# A PemK minibinder, mutation by mutation

The target is the growth inhibitor PemK from the Parcubacteria group.

Target sequence: MRKAVNVPNEQDFAMWNNQKINIHSHITRNFYKVREIRWCALGVNIRYEQNGKGGTHQRPVIIFRGFSKEVCWILPLTTSIKKNPYHKLIGVVEGKVSYVILSQIRLIDTKRLNTKIGIISEDMFNEIRKAIRDLI

Starting binder, 65 residues: MPEPTEEELKEKFQRMGREAYESAKAGNESPDLALARAFRDNPDLRYLFSAEEAALLLRILRRAQ

Structure prediction before any mutation:
């Protein structure tokens, strides 16, 4: 039986559980700002929920709204080009044409945030805000 | 003459994105402008875009001129 590239197995879930415990136990947080594009430990999630990639279970995200030092909303990025009404083109990130996945907005603890990749322009961020508003 | 497949068009678009990124690192232009120019110059890529995405790319080009 051929396993799909993006479908986590039991080993992936077990590894992520250990990584999640480690993240939980960290007392160090990185400062963040809205509009930043950051590596984020999304982890291993259920079915069509976005997963982090590779052994570190990381994926680039846009920080969409901050509530405190500890809590923010993020939007995951994808490089998969699909005709999906919830995928919005945002330009080039780390040498790859990238889309924000509007339908996968989620709360995170900011301990999940890692290296800053960049910052999205105000014009593009306003387009994302409008796109999210239009979903409601 | 064979038409490119959807996968070939997606690969072409990603290649253009990588070239845009490398150009921006060299300080030549923003990656978004380079991507918008590639869109203008490659009409076969229009299949991959919504009307809103096409309009965004064309606005970027107009602002640069």
């Amino acid at each position: 039986m051929r396993k799909a590239v993006n479908v986590p197995n039991e080993q992936d879930f077990a590894m992520w559980n250990n990584q999640k415990i480690n993240i939980h136990s960290h007392i160090t947080r990185n400062f963040y700002k809205v509009r930043e594009i950051r590596w984020c430990a999304l982890g291993v999630n259920i079915r069509y929920e976005q997963n982090g990639k590779g052994g570190t279970h990381q994926r680039p995200v846009i920080i969409f709204r901050g509530f405190s030092k500890e809590v923010c909303w993020i939007l995951p990025l994808t490089t998969s080009i699909k005709k999906n009404p919830y995928h919005k083109l945002i330009g080039v990130v780390e040498g790859k044409v990238s889309y924000v996945i509007l339908s996968q907005i989620r709360l995170i603890d900011t301990k999940r945030l890692n290296t800053k990749i960049g910052i999205i322009s105000e014009d593009m961020f306003n387009e994302i805000r409008k796109a999210i508003r239009d979903l409601i | 003459m064979p038409e490119p497949t959807e996968e070939e068009l997606k690969e072409k678009f990603q290649r253009m994105g990588r070239e845009a990124y490398e150009s921006a690192k060299a300080g030549n232009e923003s990656p978004d402008l380079a991507l918008a120019r590639a869109f203008r110059d490659n009409p076969d890529l229009r299949y991959l875009f919504s009307a809103e995405e096409a309009a965004l790319l064309l606005r970027i080009l107009r602002r640069a001129q």

Everything said here about structure or binding is a computational inference, not an observation.

## Helices 1 and 2 beside Val92 and Val97

The first step is Pro31Ala. Pro31 sits on the binder's helix 2 and packs against Val92, on a strand of the target. The mutation is expected to hurt, so the starting design remains the best design so far. The model does not place the mutant reliably, so its new contacts cannot be read. A likely reason is that alanine is smaller and offers Val92 less nonpolar surface.

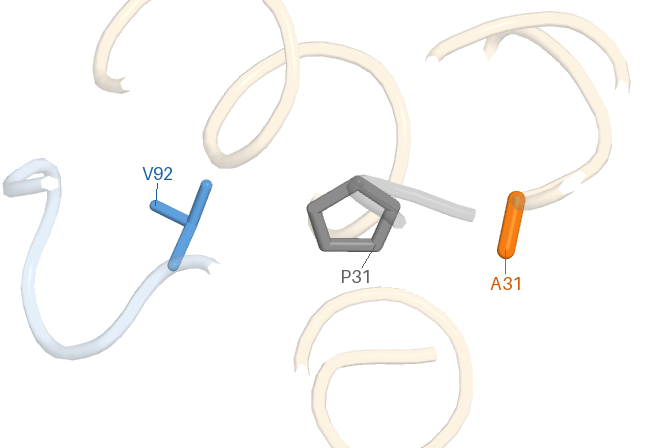
Close-up of Pro31Ala laid onto the earlier design's pose, with the old side chain gray, the new one orange and the target's Val92 blue. Throughout, dashed lines are the polar contacts of just the one model drawn; the text counts only contacts that most of the models share.

The next step, also on the starting design, is Leu35Asn. Leu35 lies further along helix 2, where it packs on the target's Val92 and Val97. With asparagine there, the design is expected to be a weaker binder, and the mutation is dropped. Again there is no dependable pose to compare. Asparagine is polar, and probably a poor partner for two valines.

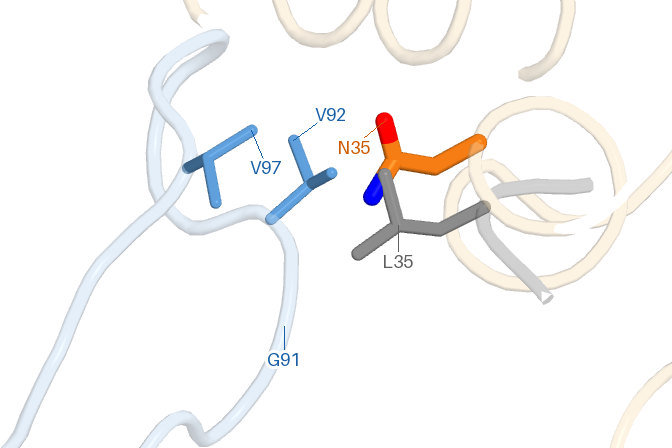
Close-up of Leu35Asn with the target's Gly91, Val92 and Val97.

Attention moves to helix 1 with Gln14Glu, still on the starting design. The side chain of Gln14 hydrogen-bonds to the backbone of the target's Thr79 and Val97, and it also packs on Ile81 and Val97. The change is predicted to be harmful, and glutamine stays. The mutant's placement is too uncertain to show which contacts survive. Glutamate is nearly the same size but negatively charged and without the amide, which probably suits these backbone partners less well.

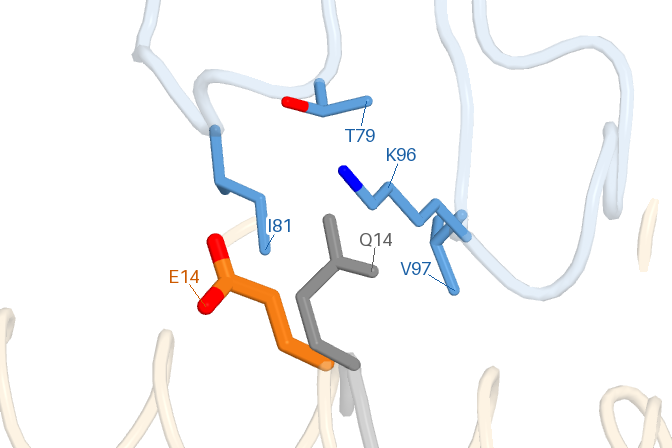
Close-up of Gln14Glu with the target's Thr79, Ile81, Lys96 and Val97.

## Helix 2 along the Ile90 to Val92 strand, and Gln14

Asp32Asn is tried on the starting design. Asp32, next to Pro31 on helix 2, makes only marginal contact with the target's Ile90, Gly91 and Val92. This mutation is predicted to be helpful, and the Asp32Asn design becomes the best design so far. The Asn32 side chain now hydrogen-bonds to the backbone of Ile90 and Val92 and packs on Gly91. Elsewhere, the binder's Leu56 begins to pack on the target's Leu89 while Phe49 stops doing so. The likely reason is that a neutral amide can both give and accept hydrogen bonds, whereas a carboxylate can only accept them.

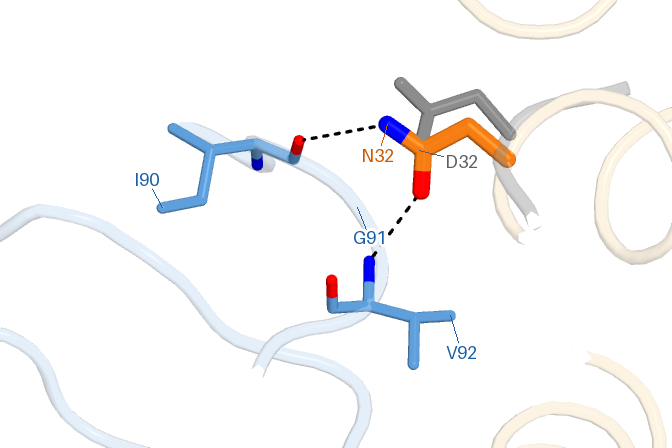
Close-up of Asp32Asn with the target's Ile90, Gly91 and Val92.

With Asn32 in place, position 35 is tested a second time, now as Leu35Lys. The leucine still packs on the target's Val92 and Val97. Lysine here is expected to hurt badly, and the mutation is not kept. No trustworthy pose comes with it. A positive charge set against nonpolar valines is a plausible cause, in line with the weaker prediction for asparagine.

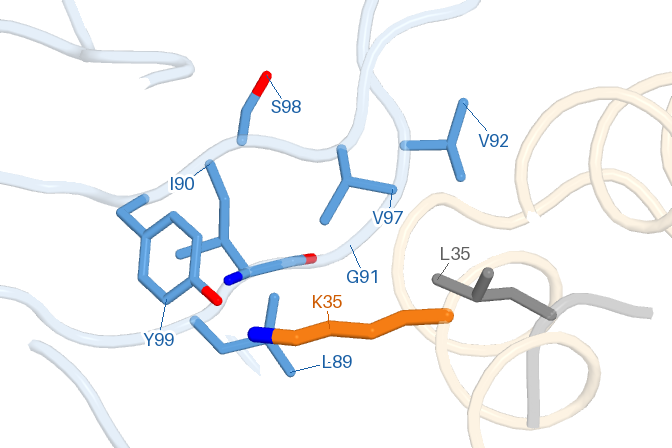
Close-up of Leu35Lys laid onto the earlier design's pose, with the target's Leu89, Ile90, Gly91, Val92, Val97, Ser98 and Tyr99.

Position 14 also gets a second test, Gln14Leu, on the Asn32 design. At stake are the same two side-chain hydrogen bonds, to the backbone of the target's Thr79 and Val97, and the packing on Ile81 and Val97. The design is expected to be a much weaker binder, so Gln14 stays. The mutant's contacts cannot be read with any confidence. Leucine could still offer nonpolar surface but cannot form side-chain hydrogen bonds, which suggests that the polar half of glutamine's role matters.

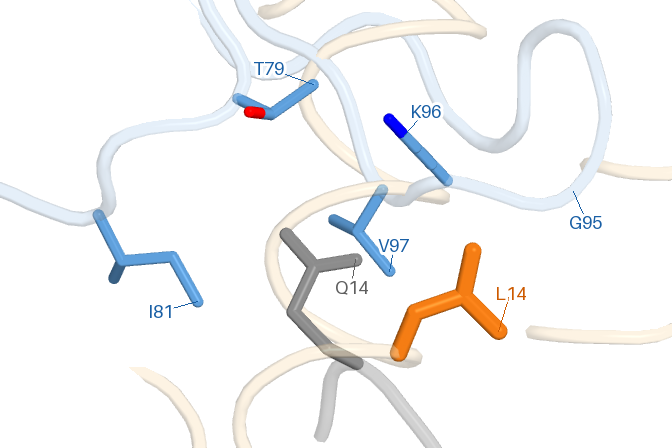
Close-up of Gln14Leu laid onto the earlier design's pose, with the target's Thr79, Ile81, Gly95, Lys96 and Val97.

## Helix 1, from Arg18 to Lys10

Arg18Glu reverses a charge on helix 1. What Arg18 gives the interface is a hydrogen bond between its own backbone and that of the target's Gly95. The swap is predicted to be harmless, neither gain nor loss, and the Asn32 design stays the best so far. Glu18 only grazes Gly95. Elsewhere, the binder's Glu52 gains a salt bridge with the target's Lys88, and Asn32 loses its hydrogen bond to the Ile90 backbone. The side chain at position 18 probably contributes little.

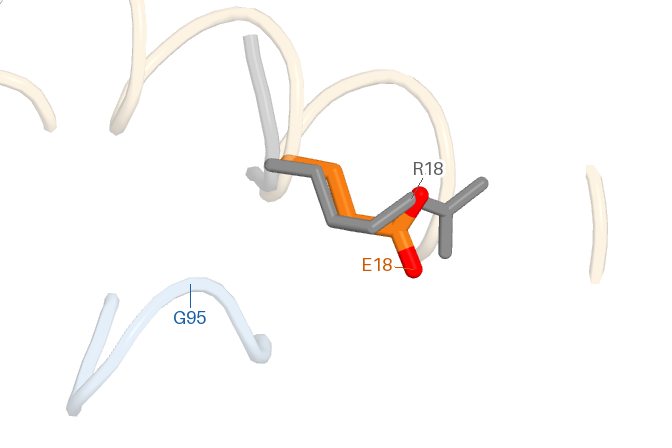
Close-up of Arg18Glu with the target's Gly95.

Lys10Phe comes next, near the start of helix 1. The side chain of Lys10 hydrogen-bonds to the backbone of the target's Ile81 and packs on that residue too. Phenylalanine is expected to make a weaker binder, and lysine is retained. Phe10 packs on Thr79 and Ile81, but the hydrogen bond is gone, as are Phe13's packing on Ile81 and Asn32's bond to the Ile90 backbone. The extra aromatic surface probably does not repay the lost polar contact.

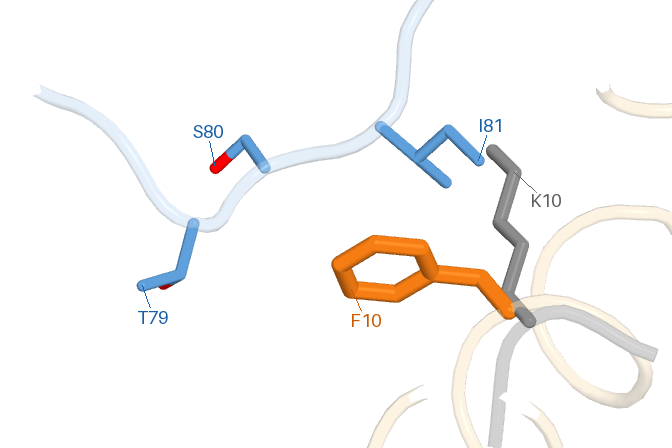
Close-up of Lys10Phe with the target's Thr79, Ser80 and Ile81.

The same lysine, with the same contacts to Ile81, is then replaced in Lys10Asp. This mutation is predicted to be harmful as well, and the best design so far is unchanged. The model settles on no clear pose. Aspartate is much shorter than lysine and carries the opposite charge, so it probably cannot replace lysine's contacts with Ile81.

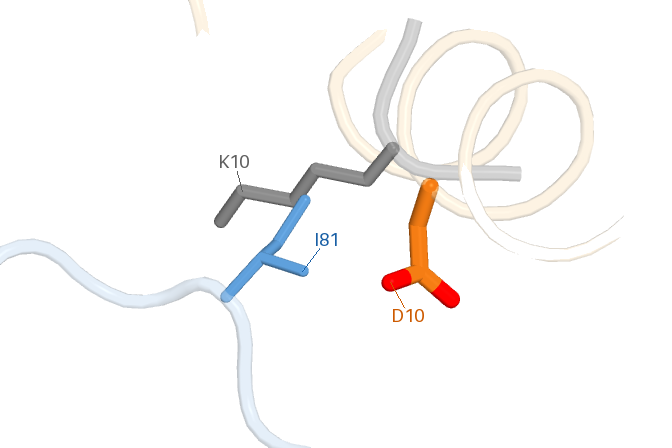
Close-up of Lys10Asp with the target's Ile81.

## Helix 1 and helix 3 together

Four mutations enter at once on the Asn32 design: Phe13Leu, Tyr21Phe, Tyr47Arg and Leu48Ile. On helix 1, Phe13 packs on the target's Ile81 and Val97, and Tyr21 packs on Val92, Glu94 and Gly95. On helix 3, Tyr47 makes a hydrogen bond from its backbone to Lys83, and Leu48 has slight contact with Lys83. Together the four are expected to help, and all are carried forward. Yet the contacts hardly change: Leu13, Phe21 and Arg47 keep those of their predecessors, and Ile48 adds only a light touch on Ile81. The contacts do not explain the gain, and this step cannot say which mutation earns it.

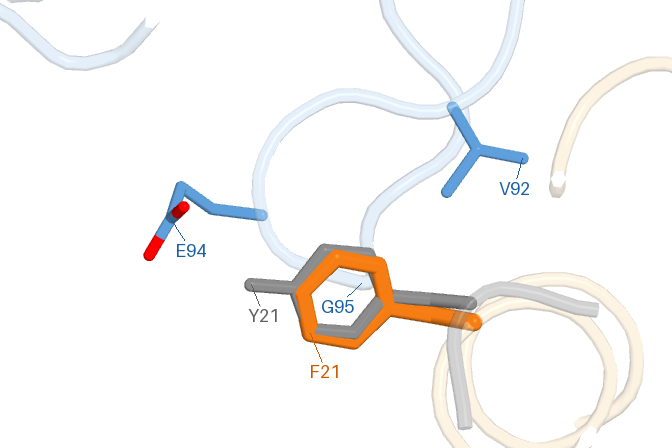
Close-up of Tyr21Phe with the target's Val92, Glu94 and Gly95.

## Helix 4 and the neighboring loop, near Leu89

Glu53Asp is made on the design carrying those four mutations and Asn32. Glu53, on helix 4, packs on the target's Leu89. Shortening it is predicted to be helpful, and Asp53 joins the best design so far. The aspartate side chain keeps the packing and adds a hydrogen bond to the Leu89 backbone. The charge is the same, so the shorter reach probably suits this spot better.

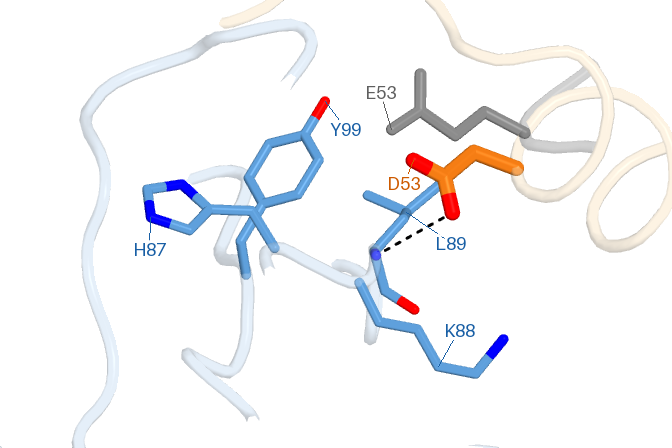
Close-up of Glu53Asp with the target's His87, Lys88, Leu89 and Tyr99.

In the loop before helix 4, Phe49 packs on Leu89 in the current model, and the next mutation is Phe49Asn. The result is expected to be a weaker binder, so Phe49 stays for now. Asn49 instead hydrogen-bonds to and packs on the target's Tyr99. Other binder residues even gain packing: Leu35 on Gly91, Phe39 on Leu89 and Ile48 on Ile81. These contacts do not account for the loss, though a polar side chain replacing a nonpolar one may carry a cost they do not show.

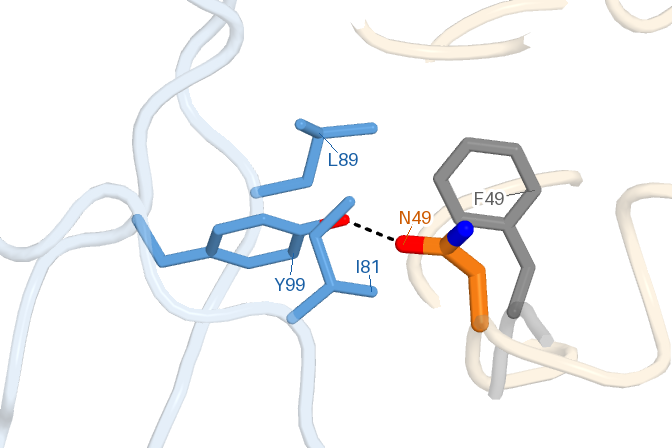
Close-up of Phe49Asn with the target's Ile81, Leu89 and Tyr99.

Arg18Asn goes back to helix 1, where Arg18 has its backbone hydrogen bond with the target's Gly95. This mutation is predicted to be harmless, with no real change either way, and it is not carried forward. The backbone bond persists with asparagine. That fits the earlier glutamate result, and the side chain again seems to matter little.

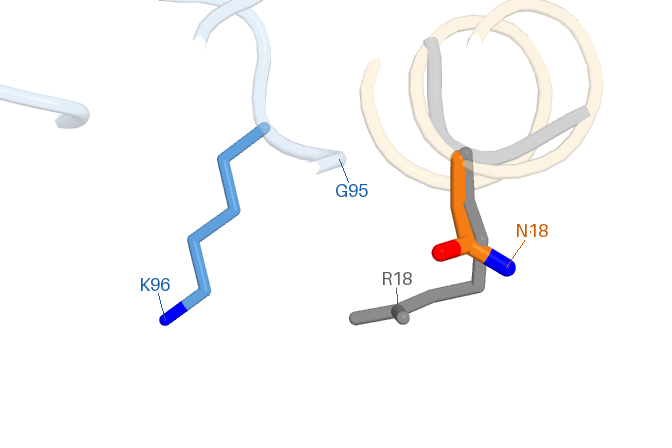
Close-up of Arg18Asn with the target's Gly95 and Lys96.

The loop is revisited with Phe49Leu, replacing the same phenylalanine that packs on Leu89. It is expected to help, and Leu49 becomes part of the best design so far. Leu49 itself has only faint contact with the target's Lys83 and Tyr99, and the packing on Leu89 disappears. Glu52 on the binder gains a salt bridge with Lys88. The direct contacts do not explain the improvement; at most, the two results here hint that a nonpolar side chain suits the loop better than a polar one.

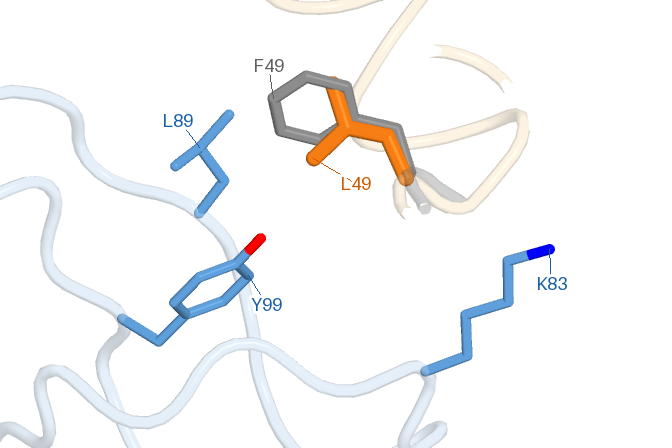
Close-up of Phe49Leu with the target's Lys83, Leu89 and Tyr99.

## Helix 1 and the outer side of helix 4

Gln14Asn is made on the Leu49 design. Gln14 still bonds to the backbone of the target's Thr79 and Val97 and packs on Ile81 and Val97. The shorter residue is expected to hurt, and it is rejected. Asn14 barely reaches Ile81 and Val97, and both hydrogen bonds are missing. Asparagine has the same amide on a shorter side chain, so length probably matters along with chemistry.

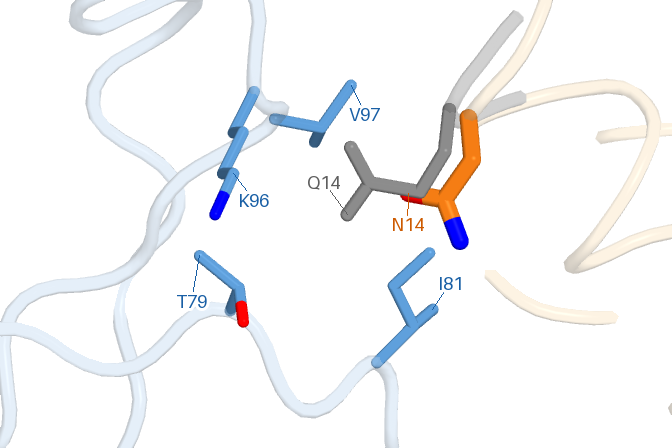
Close-up of Gln14Asn with the target's Thr79, Ile81, Lys96 and Val97.

On helix 4, Leu58Glu alters a residue with no lasting contact with the target. The mutation is predicted to be harmless, and the best design so far keeps Leu58. Glu58 has no steady contact either, which probably explains why the prediction hardly moves.

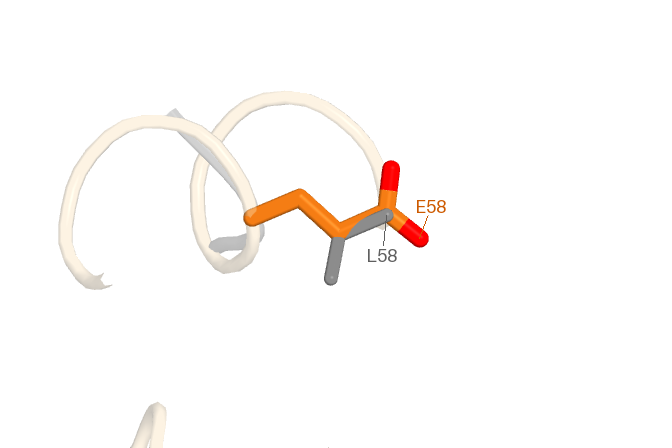
Close-up of Leu58Glu, with no target residue near enough to be drawn.

Lys10Tyr puts another aromatic residue in place of the lysine that bonds to the Ile81 backbone and packs on Ile81. The mutant is expected to be a much weaker binder, and Lys10 remains. Tyr10 packs on Ile81 without the hydrogen bond. Its neighbor on the binder, Gln14, also loses its bond to the Thr79 backbone and its packing on Ile81. The bulky ring probably disturbs this part of helix 1.

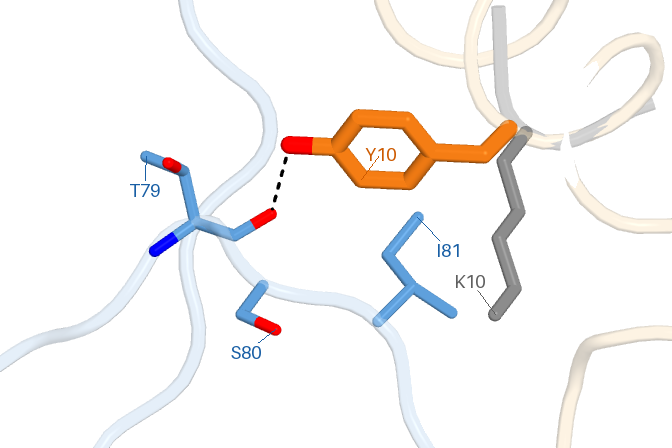
Close-up of Lys10Tyr with the target's Thr79, Ser80 and Ile81.

Arg63Glu, at the far end of helix 4, replaces an arginine that forms a salt bridge with Asp123 on a target helix. Despite the reversed charge, the design is predicted to bind about equally well, and the mutation is not adopted. Glu63 now sits near Asp123 with a like charge, and the salt bridge between Glu52 and Lys88 is also lost. The Arg63 salt bridge probably adds little to the prediction.

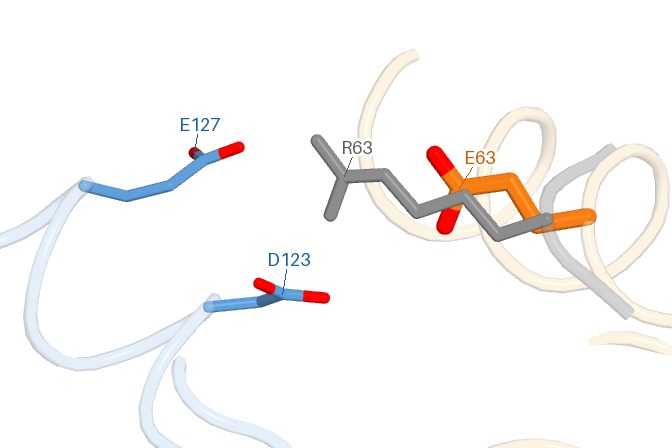
Close-up of Arg63Glu with the target's Asp123 and Glu127.

Phe21Tyr restores the original tyrosine on helix 1, at a position that packs on the target's Val92, Glu94 and Gly95. It is predicted to be harmless, making no clear difference, and Phe21 stays. Tyr21 keeps all three contacts, while the Glu52 salt bridge with Lys88 drops out. The aromatic ring, common to both residues, probably does most of the work here, and the hydroxyl group little.

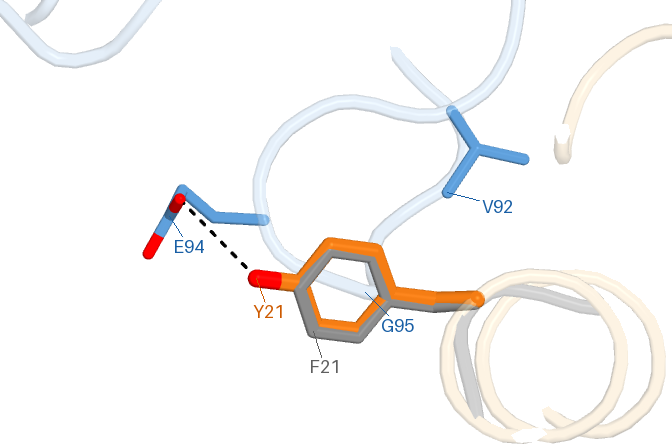
Close-up of Phe21Tyr with the target's Val92, Glu94 and Gly95.

## The resulting interface

The best design overall is the Leu49 design. It carries Phe13Leu, Tyr21Phe, Asp32Asn, Tyr47Arg, Leu48Ile, Phe49Leu and Glu53Asp, and is expected to be a far stronger binder than the start.

Final binder sequence: MPEPTEEELKEKLQRMGREAFESAKAGNESPNLALARAFRDNPDLRRILSAEDAALLLRILRRAQ

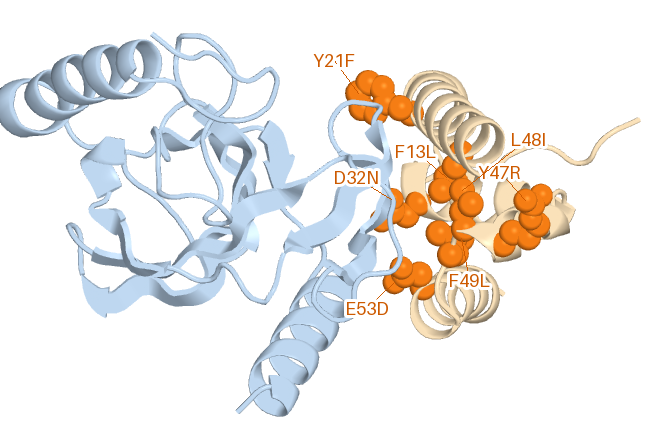
The whole final complex, with the target pale blue, the binder pale orange and the side chains that differ from the start shown as orange spheres.

## What this target wants from a binder

The predictions favor a binder that joins nonpolar packing to side chains able to reach the target's exposed backbone. On helix 1, they favor lysine at position 10, bonded to the Ile81 backbone; phenylalanine, tyrosine and aspartate all fare worse. Position 14 wants glutamine, with both its amide and its full length, since glutamate, leucine and asparagine each lose out. An aromatic residue serves at position 21, and phenylalanine and tyrosine look interchangeable.

On helix 2, the favored choices are proline over alanine at position 31 and leucine at 35, facing Val92 and Val97. Polar or charged residues at 35 are best avoided. Asparagine at 32 is preferred to aspartate because, it seems, it can bond to the strand's backbone.

Near Leu89, aspartate at 53 is favored over glutamate. Leucine at 49 is favored over phenylalanine and asparagine, for reasons the contacts leave open. Leu56 and Leu57 pack in this region too, but neither is tested.

Some positions appear forgiving: 18, where the backbone makes the contact; 58, which has no steady contact; and 63, whose salt bridge seems dispensable. The changes at 13, 47 and 48 arrive only as part of a group, so their separate value remains unknown.